# Editing a nanobody against a Methylobacterium DUF6894 protein

A phenylalanine on a target strand marked this site, with a helix on one side and an aspartate-rich loop on the other. The target was a DUF6894 family protein from an unclassified Methylobacterium, and the binder was a nanobody. All structures and binding outcomes here were computed, and none was measured.

Target sequence: MSRFFFNVYDGVSAPDDTGTELANWQDARVAAINLAGSILRDEAHRIALSDEWHIEVTDERGLTLFRFDLFSTLSPVLTGGHGRSLDPFRR

Starting nanobody: QVQLVESGGGVVQPGRSLRLSCAASGSISILFEMGWYRQAPGKQRELVASILSFPDLPNYADSVKGRFTISRDNSKNTMYLQMNSLKPEDTAVYYCYAKAYYRSSDGSTVRYNYWGQGTQVTVSS

Computed backbone of the complex, before any changes:
């Protein structure tokens, strides 16, 4: 059993300060993938185009074991004709 | 905005069983993990058992393996800890916890750690 820390980085979120005990890093990988998928599916209405965020999984020493980077890009076509972003969260 | 309410604590003799319940209420976005910590007088708080939401993956402290079983009823947002073969060393305040993620309107992802008020478990002759 090892302790893994699931950090979601978006510029403002606090690090995971408690961690999760799992048998191995493969269980941590599956857990991190499912966390990312749940954010994408269940919080889609709150994910702005041009958002960048990642999930980083570390061990107890703070060593990064793996990370996932999530990117979206708003085409200039959607903003060029109107002079403003279509995403109200990009203020 | 989530409240965790524990129940099922009490005083029992060694070798007996108790079942703790933790009901979560309020708006939960992405529930990642639920579990139990305990704190005995003069000791630091320690993990007892935890369970991931996806996949359903339980984990136990070595001191309780084979005696305690954690389970969750997703339809009720309720978690249980079945505590068998209780020992005096299990005497502590037991705290339910939950770790959840949610995305705020400014595009950030926020992690919430929620804690219950605690329920006393006392194992004595």
């Amino acid at each position: 059993m090892s302790r893994f820390f699931f950090n979601v980085y978006d510029g403002v979120s606090a690090p995971d300060d408690t961690g999760t005990e799992l048998a191995n890093w493969q269980d941590a990988r599956v857990a991190a993938i499912n966390l990312a998928g749940s954010i994408l599916r269940d919080e889609a209405h709150r994910i702005a185009l041009s958002d960048e965020w990642h999930i980083e999984v570390t061990d107890e020493r703070g060593l990064t074991l793996f990370r996932f980077d999530l990117f979206s890009t708003l085409s200039p076509v959607l903003t060029g004709g109107h002079g403003r972003s279509l995403d109200p969260f990009r203020r | 905005q989530v409240q965790l309410v524990e129940s099922g604590g009490g005083v029992v003799q060694p070798g007996r069983s108790l079942r703790l319940s933790c009901a979560a209420s309020g708006s939960i976005s992405i529930l990642f993990e639920m579990g139990w910590y305990r704190q005995a007088p003069g000791k630091q708080r320690e993990l007892v058992a935890s369970i991931l939401s996806f996949p359903d993956l339980p984990n136990y402290a070595d001191s309780v393996k084979g005696r305690f079983t954690i389970s969750r009823d997703n339809s009720k947002n309720t978690m249980y800890l079945q505590m068998n073969s209780l020992k005096p060393e299990d005497t502590a305040v037991y705290y339910c916890y939950a770790k959840a993620y949610y995305r705020s309107s400014d595009g950030s992802t926020v992690r919430y750690n929620y804690w219950g008020q605690g329920t006393q478990v006392t194992v004595s002759s």

Numbering runs sequentially along each chain, with no antibody scheme. Each mutant was built on, and compared with, the best design so far.

## 1. F32E, Y101Q, R111P

Binder F32 (CDR1) lay against target F6, A31 and L35. In CDR3, Y101 touched target V8 and L35 and hydrogen-bonded to F6's backbone, while R111 engaged P15, D16 and D17.

The mutant was predicted to bind far worse and could not be placed reliably. Polar replacements probably suited the greasy patch poorly, though proline may also have distorted CDR3.

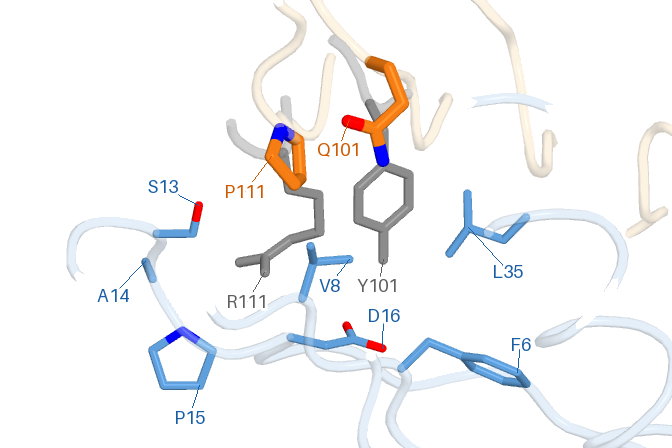
R111P and Y101Q near target F6, D16 and L35, laid onto the earlier pose, with old side chains gray, new ones orange and target residues blue. Only one of the repeated predictions is pictured each time, with dashes for its possible hydrogen bonds; only those that persist from model to model count as bonds in the text.

## 2. L52Y, R103K

L52 (CDR2) touched target L22. R103 (CDR3) met target E43, R46 and I47 and formed a salt bridge with D51.

These edits came out far behind in the prediction, with no dependable binding mode. Tyrosine may have been too bulky, or lysine unable to replace arginine's hydrogen bonds.

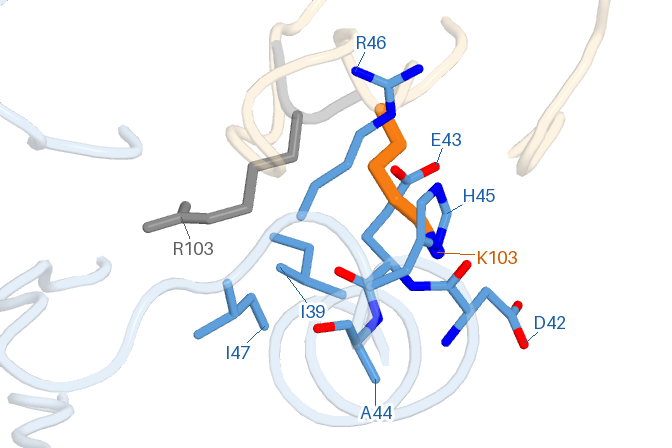
R103K near target E43, R46 and I47, laid onto the earlier pose.

## 3. F54Q, R111S

F54 (CDR2) rested on target N34. R111 hydrogen-bonded to the backbone of target P15, touched D16 and paired with D17.

The pair was predicted to strengthen binding greatly and was carried forward. Q54 kept the N34 contact, S111 hydrogen-bonded to D16, and binder N113 reached target T18, although R103 lost some contacts. Glutamine plausibly suited a polar neighbor and serine let the loop settle, but neither was tested alone.

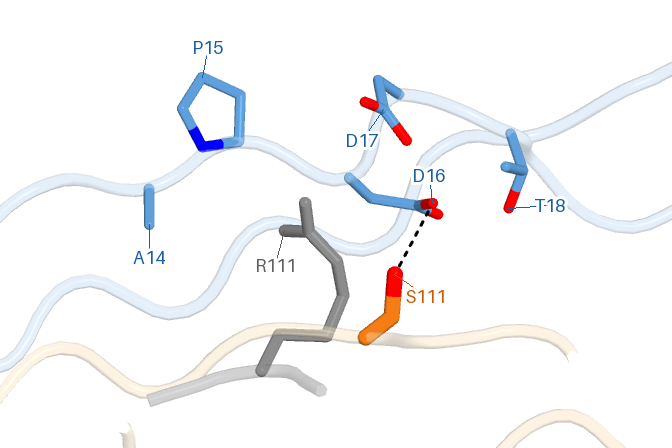
R111S beside target D16, D17 and T18.

## 4. L57I, S111M

L57 (CDR2) leaned on target D27, and S111 hydrogen-bonded to target D16.

By the score, this mutant was far inferior. Neither new residue held a steady contact, and binder K99 lost a hydrogen bond to target T20. Methionine lacks serine's hydroxyl, and isoleucine's earlier branching may have pulled it away from D27.

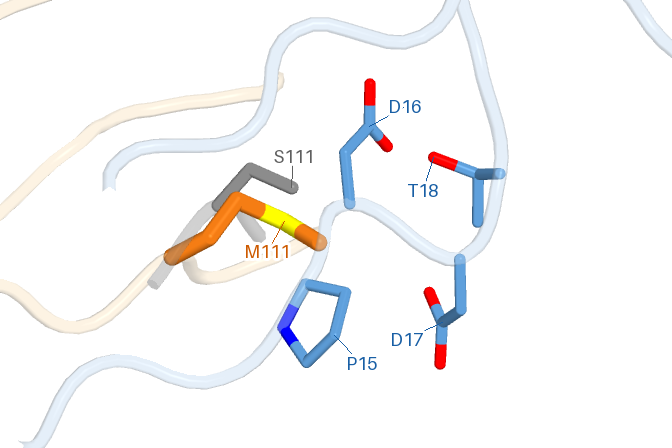
S111M beside target D16 and D17.

## 5. S50D, R103I, D106W

S50 (CDR2) grazed target E21, R103 lay against the like-charged target R46, and D106 (CDR3) brushed target V12.

Predicted binding was much weaker. I103 touched target I39, E43 and R46, W106 found no lasting partner, and D50 stayed near E21. Adding an acid and removing a base may have been costly against this acidic surface.

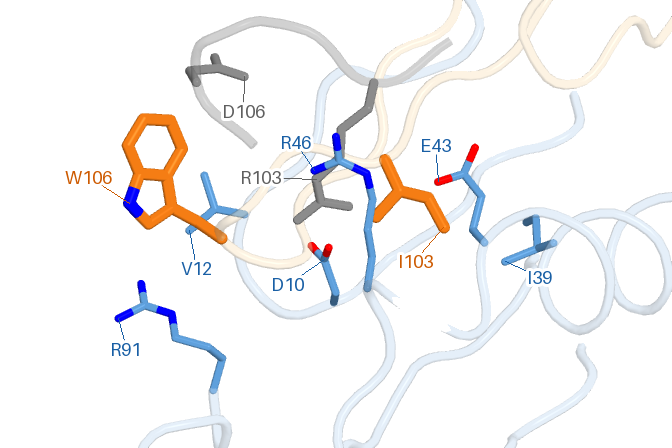
R103I and D106W with target V12, I39, E43 and R46.

## 6. D106F, G107D

In CDR3, D106 and G107 only skimmed target V12 and D10, respectively.

The prediction was essentially unchanged, and the edits were dropped. Both replacements remained at the fringe, which probably explains why such different chemistry was tolerated.

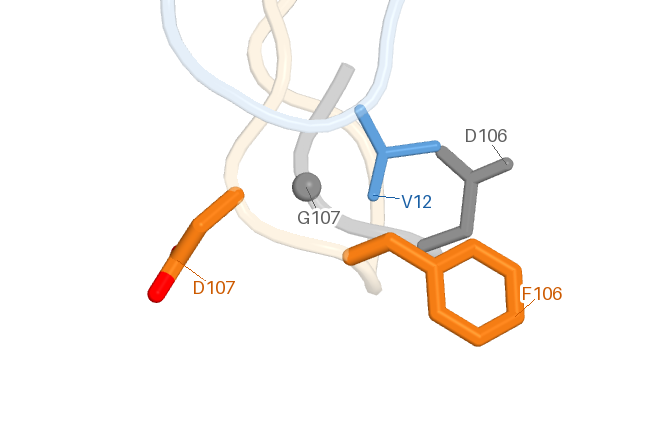
G107D and D106F near target V12.

## 7. Y101G, V110I

Y101 bridged target V8 and L35 while bonding to F6's backbone. V110 (CDR3) touched target A14.

The mutant was predicted to bind far worse, and its placement was uncertain. Losing the whole tyrosine side chain seems a likelier cause than adding one carbon at 110.

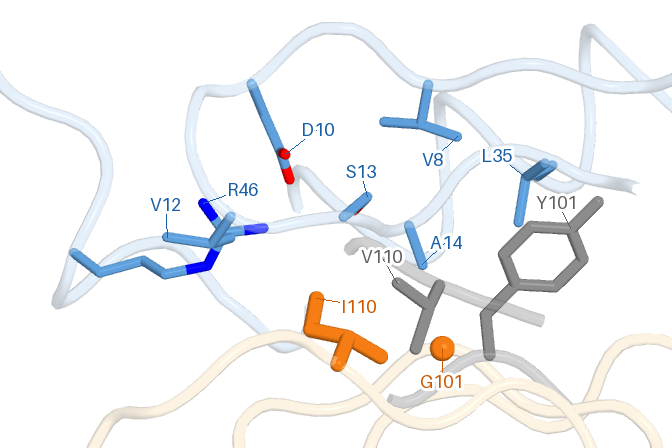
Y101G and V110I with target V8, A14 and L35.

## 8. T109I, N113Q

In CDR3, T109 touched target V8 and hydrogen-bonded to D10, while N113 rested against target T18.

This mutant came out ahead in the prediction and became the best design so far. I109 gave up the D10 bond but spanned V8 and I39, and Q113 hydrogen-bonded to T18. Extra hydrophobic contact, a longer polar reach or both could account for the gain.

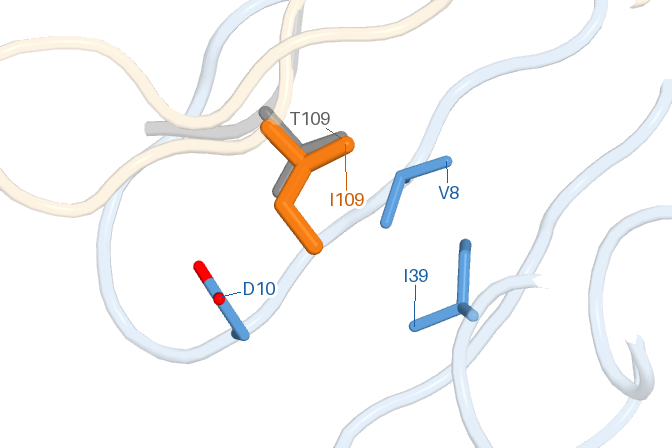
T109I with target V8, D10 and I39.

## 9. I30V, G107N, S111E

I30 (CDR1) covered target S38, I39 and D42. G107 and S111 had only glancing contact here with target D10 and D16, respectively.

The edits were predicted to weaken binding sharply. V30 lost D42, N107 stayed peripheral, and E111 sat close to D16 and D17, where repulsion was likely. Binder R103 also lost a salt bridge to target E43.

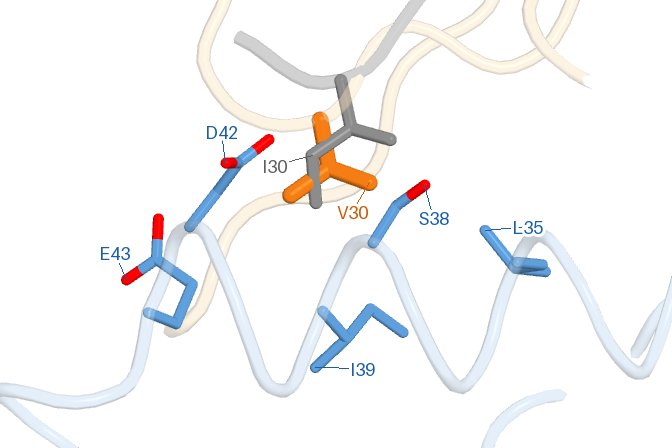
I30V against target S38, I39 and D42.

## 10. K99T, I109N

K99 (CDR3) formed a salt bridge with target D16 and hydrogen bonds to T18, T20 and G19's backbone. I109 lay across target V8 and I39.

The score put this mutant far behind, and no trustworthy complex emerged. Threonine lacks lysine's reach and charge, and asparagine probably suited the two aliphatic partners poorly.

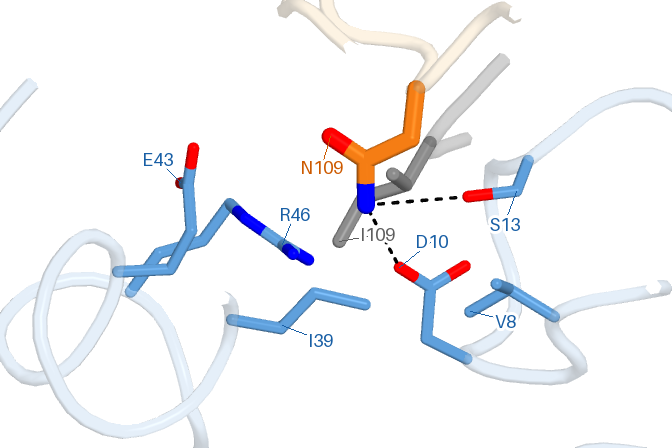
I109N near target V8 and I39.

## 11. F32P, S108R, I109Y

F32 nestled among target F6, T20, A31 and L35. S108 (CDR3) touched target V12, and I109 met V8 and I39.

Predicted binding fell steeply, with no reliable arrangement of the chains. Proline removed an aromatic contact, while the two larger residues may have crowded CDR3.

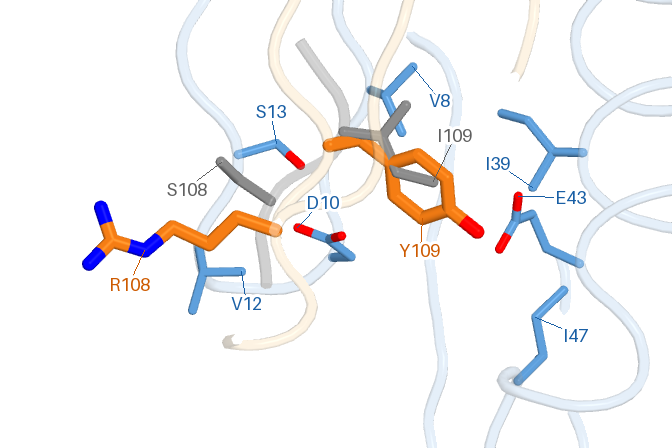
I109Y and S108R near target V8, V12 and I39.

## 12. F32Y, K99Y

F32 occupied the patch around target F6 and L35, and K99 held target D16 and T18 through T20.

This pair was far inferior by the score and could not be positioned with confidence. The added hydroxyl at 32 may not have fitted, but the loss of lysine's network could explain the result by itself.

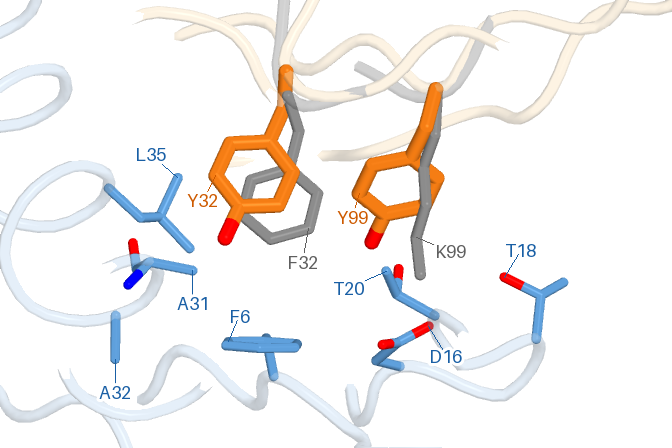
F32Y and K99Y near target F6, D16, T20 and L35, laid onto the earlier pose.

## 13. S29D, L52R, Y101L

S29 (CDR1) skirted target D42 and E43, L52 touched target L22, and Y101 contacted F6, V8 and L35.

The mutant was predicted to bind much worse. It adopted a different pose, with D29 paired to target R41, R52 paired to D27, and L101 against F6, A31 and L35. The new salt bridges apparently did not make up for the original fit.

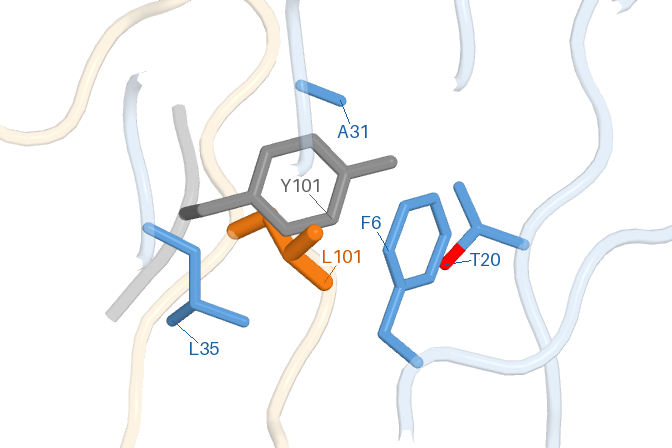
Y101L with target F6, A31 and L35, the old binder laid onto the new pose.

## 14. Q54A, D106G

Q54 touched target N34, and D106 lay at the edge of target V12.

Predicted binding stayed about level, so neither edit was kept. A54 still reached N34, while G106 had no steady contact. Glutamine's amide therefore seemed dispensable.

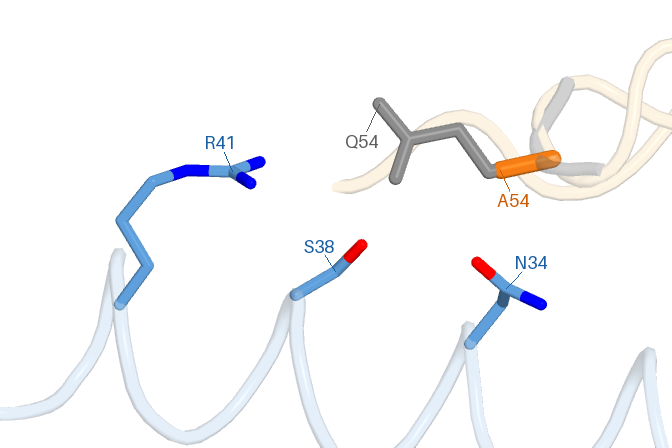
Q54A beside target N34 and S38.

## 15. P58A, D106G, S108A

P58 (CDR2) had no consistent target contact, D106 brushed target V12, and S108 rested on it.

The mutant was superior by the score, and all three edits were kept. A108 touched both V12 and S13, G106 remained marginal, and A58 still had no steady partner. Alanine may have fitted the target loop more closely, though altered backbone flexibility could also have contributed.

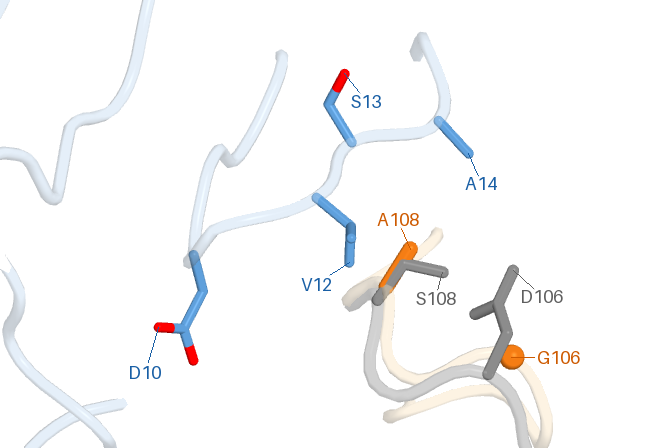
S108A and D106G near target V12 and S13.

## 16. Q54N, P55F, I109K

Q54 met target N34, P55 (CDR2) sat on target V30 and A31, and I109 spanned V8 and I39.

The prediction placed this mutant far behind. N54 added a hydrogen bond to target S38, and F55 traded A31 for N34. K109 left V8 and I39 and only grazed V12, suggesting that a charge did not suit that hydrophobic spot.

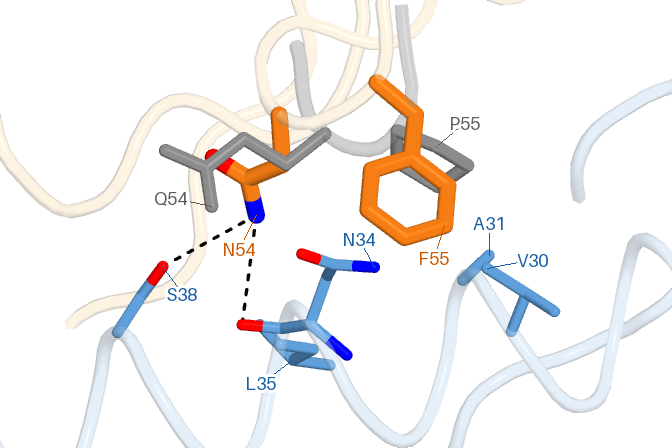
Q54N and P55F along target V30, A31, N34 and S38.

## 17. What the predictions favor

Mutant 15 was the best overall, carrying F54Q, P58A, D106G, S108A, T109I, S111 in place of R111, and N113Q. It had a confident modelled interface and was predicted to bind far better than the start.

Final nanobody: QVQLVESGGGVVQPGRSLRLSCAASGSISILFEMGWYRQAPGKQRELVASILSQPDLANYADSVKGRFTISRDNSKNTMYLQMNSLKPEDTAVYYCYAKAYYRSSGGAIVSYQYWGQGTQVTVSS

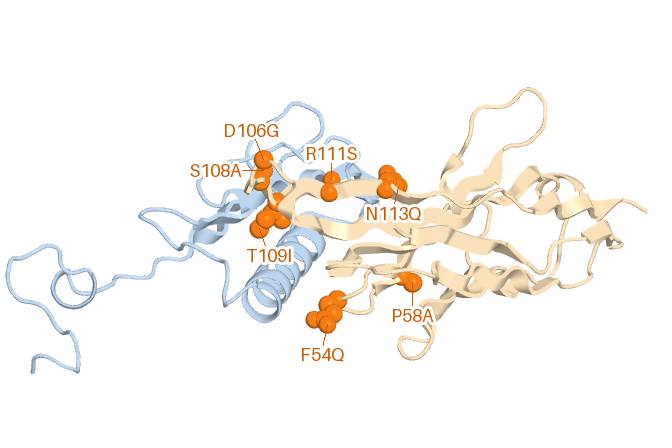
The final complex, with the target pale blue, the binder pale orange and side chains that differ from the start as orange spheres.

Since every mutant combined edits, these preferences are inferences. The predictions favored hydrophobic coverage of target F6, V8, A31, L35 and I39 by binder F32, Y101, I30 and I109, with L52, P55 and L57 supporting from CDR2.

Along target D16 through T20, they favored K99's charge and reach, a small hydroxyl at 111, and hydrogen bonds from E33 and Q113. Binder R103 paired with target D10 and E43, and a small residue at 108 suited V12 and S13. Positions 54, 106 and 107 tolerated some variety.

The changes to avoid, by these predictions, were replacing binder F32, K99 or Y101, putting a charge or an amide at 109, and adding acids beside the target's acidic loop.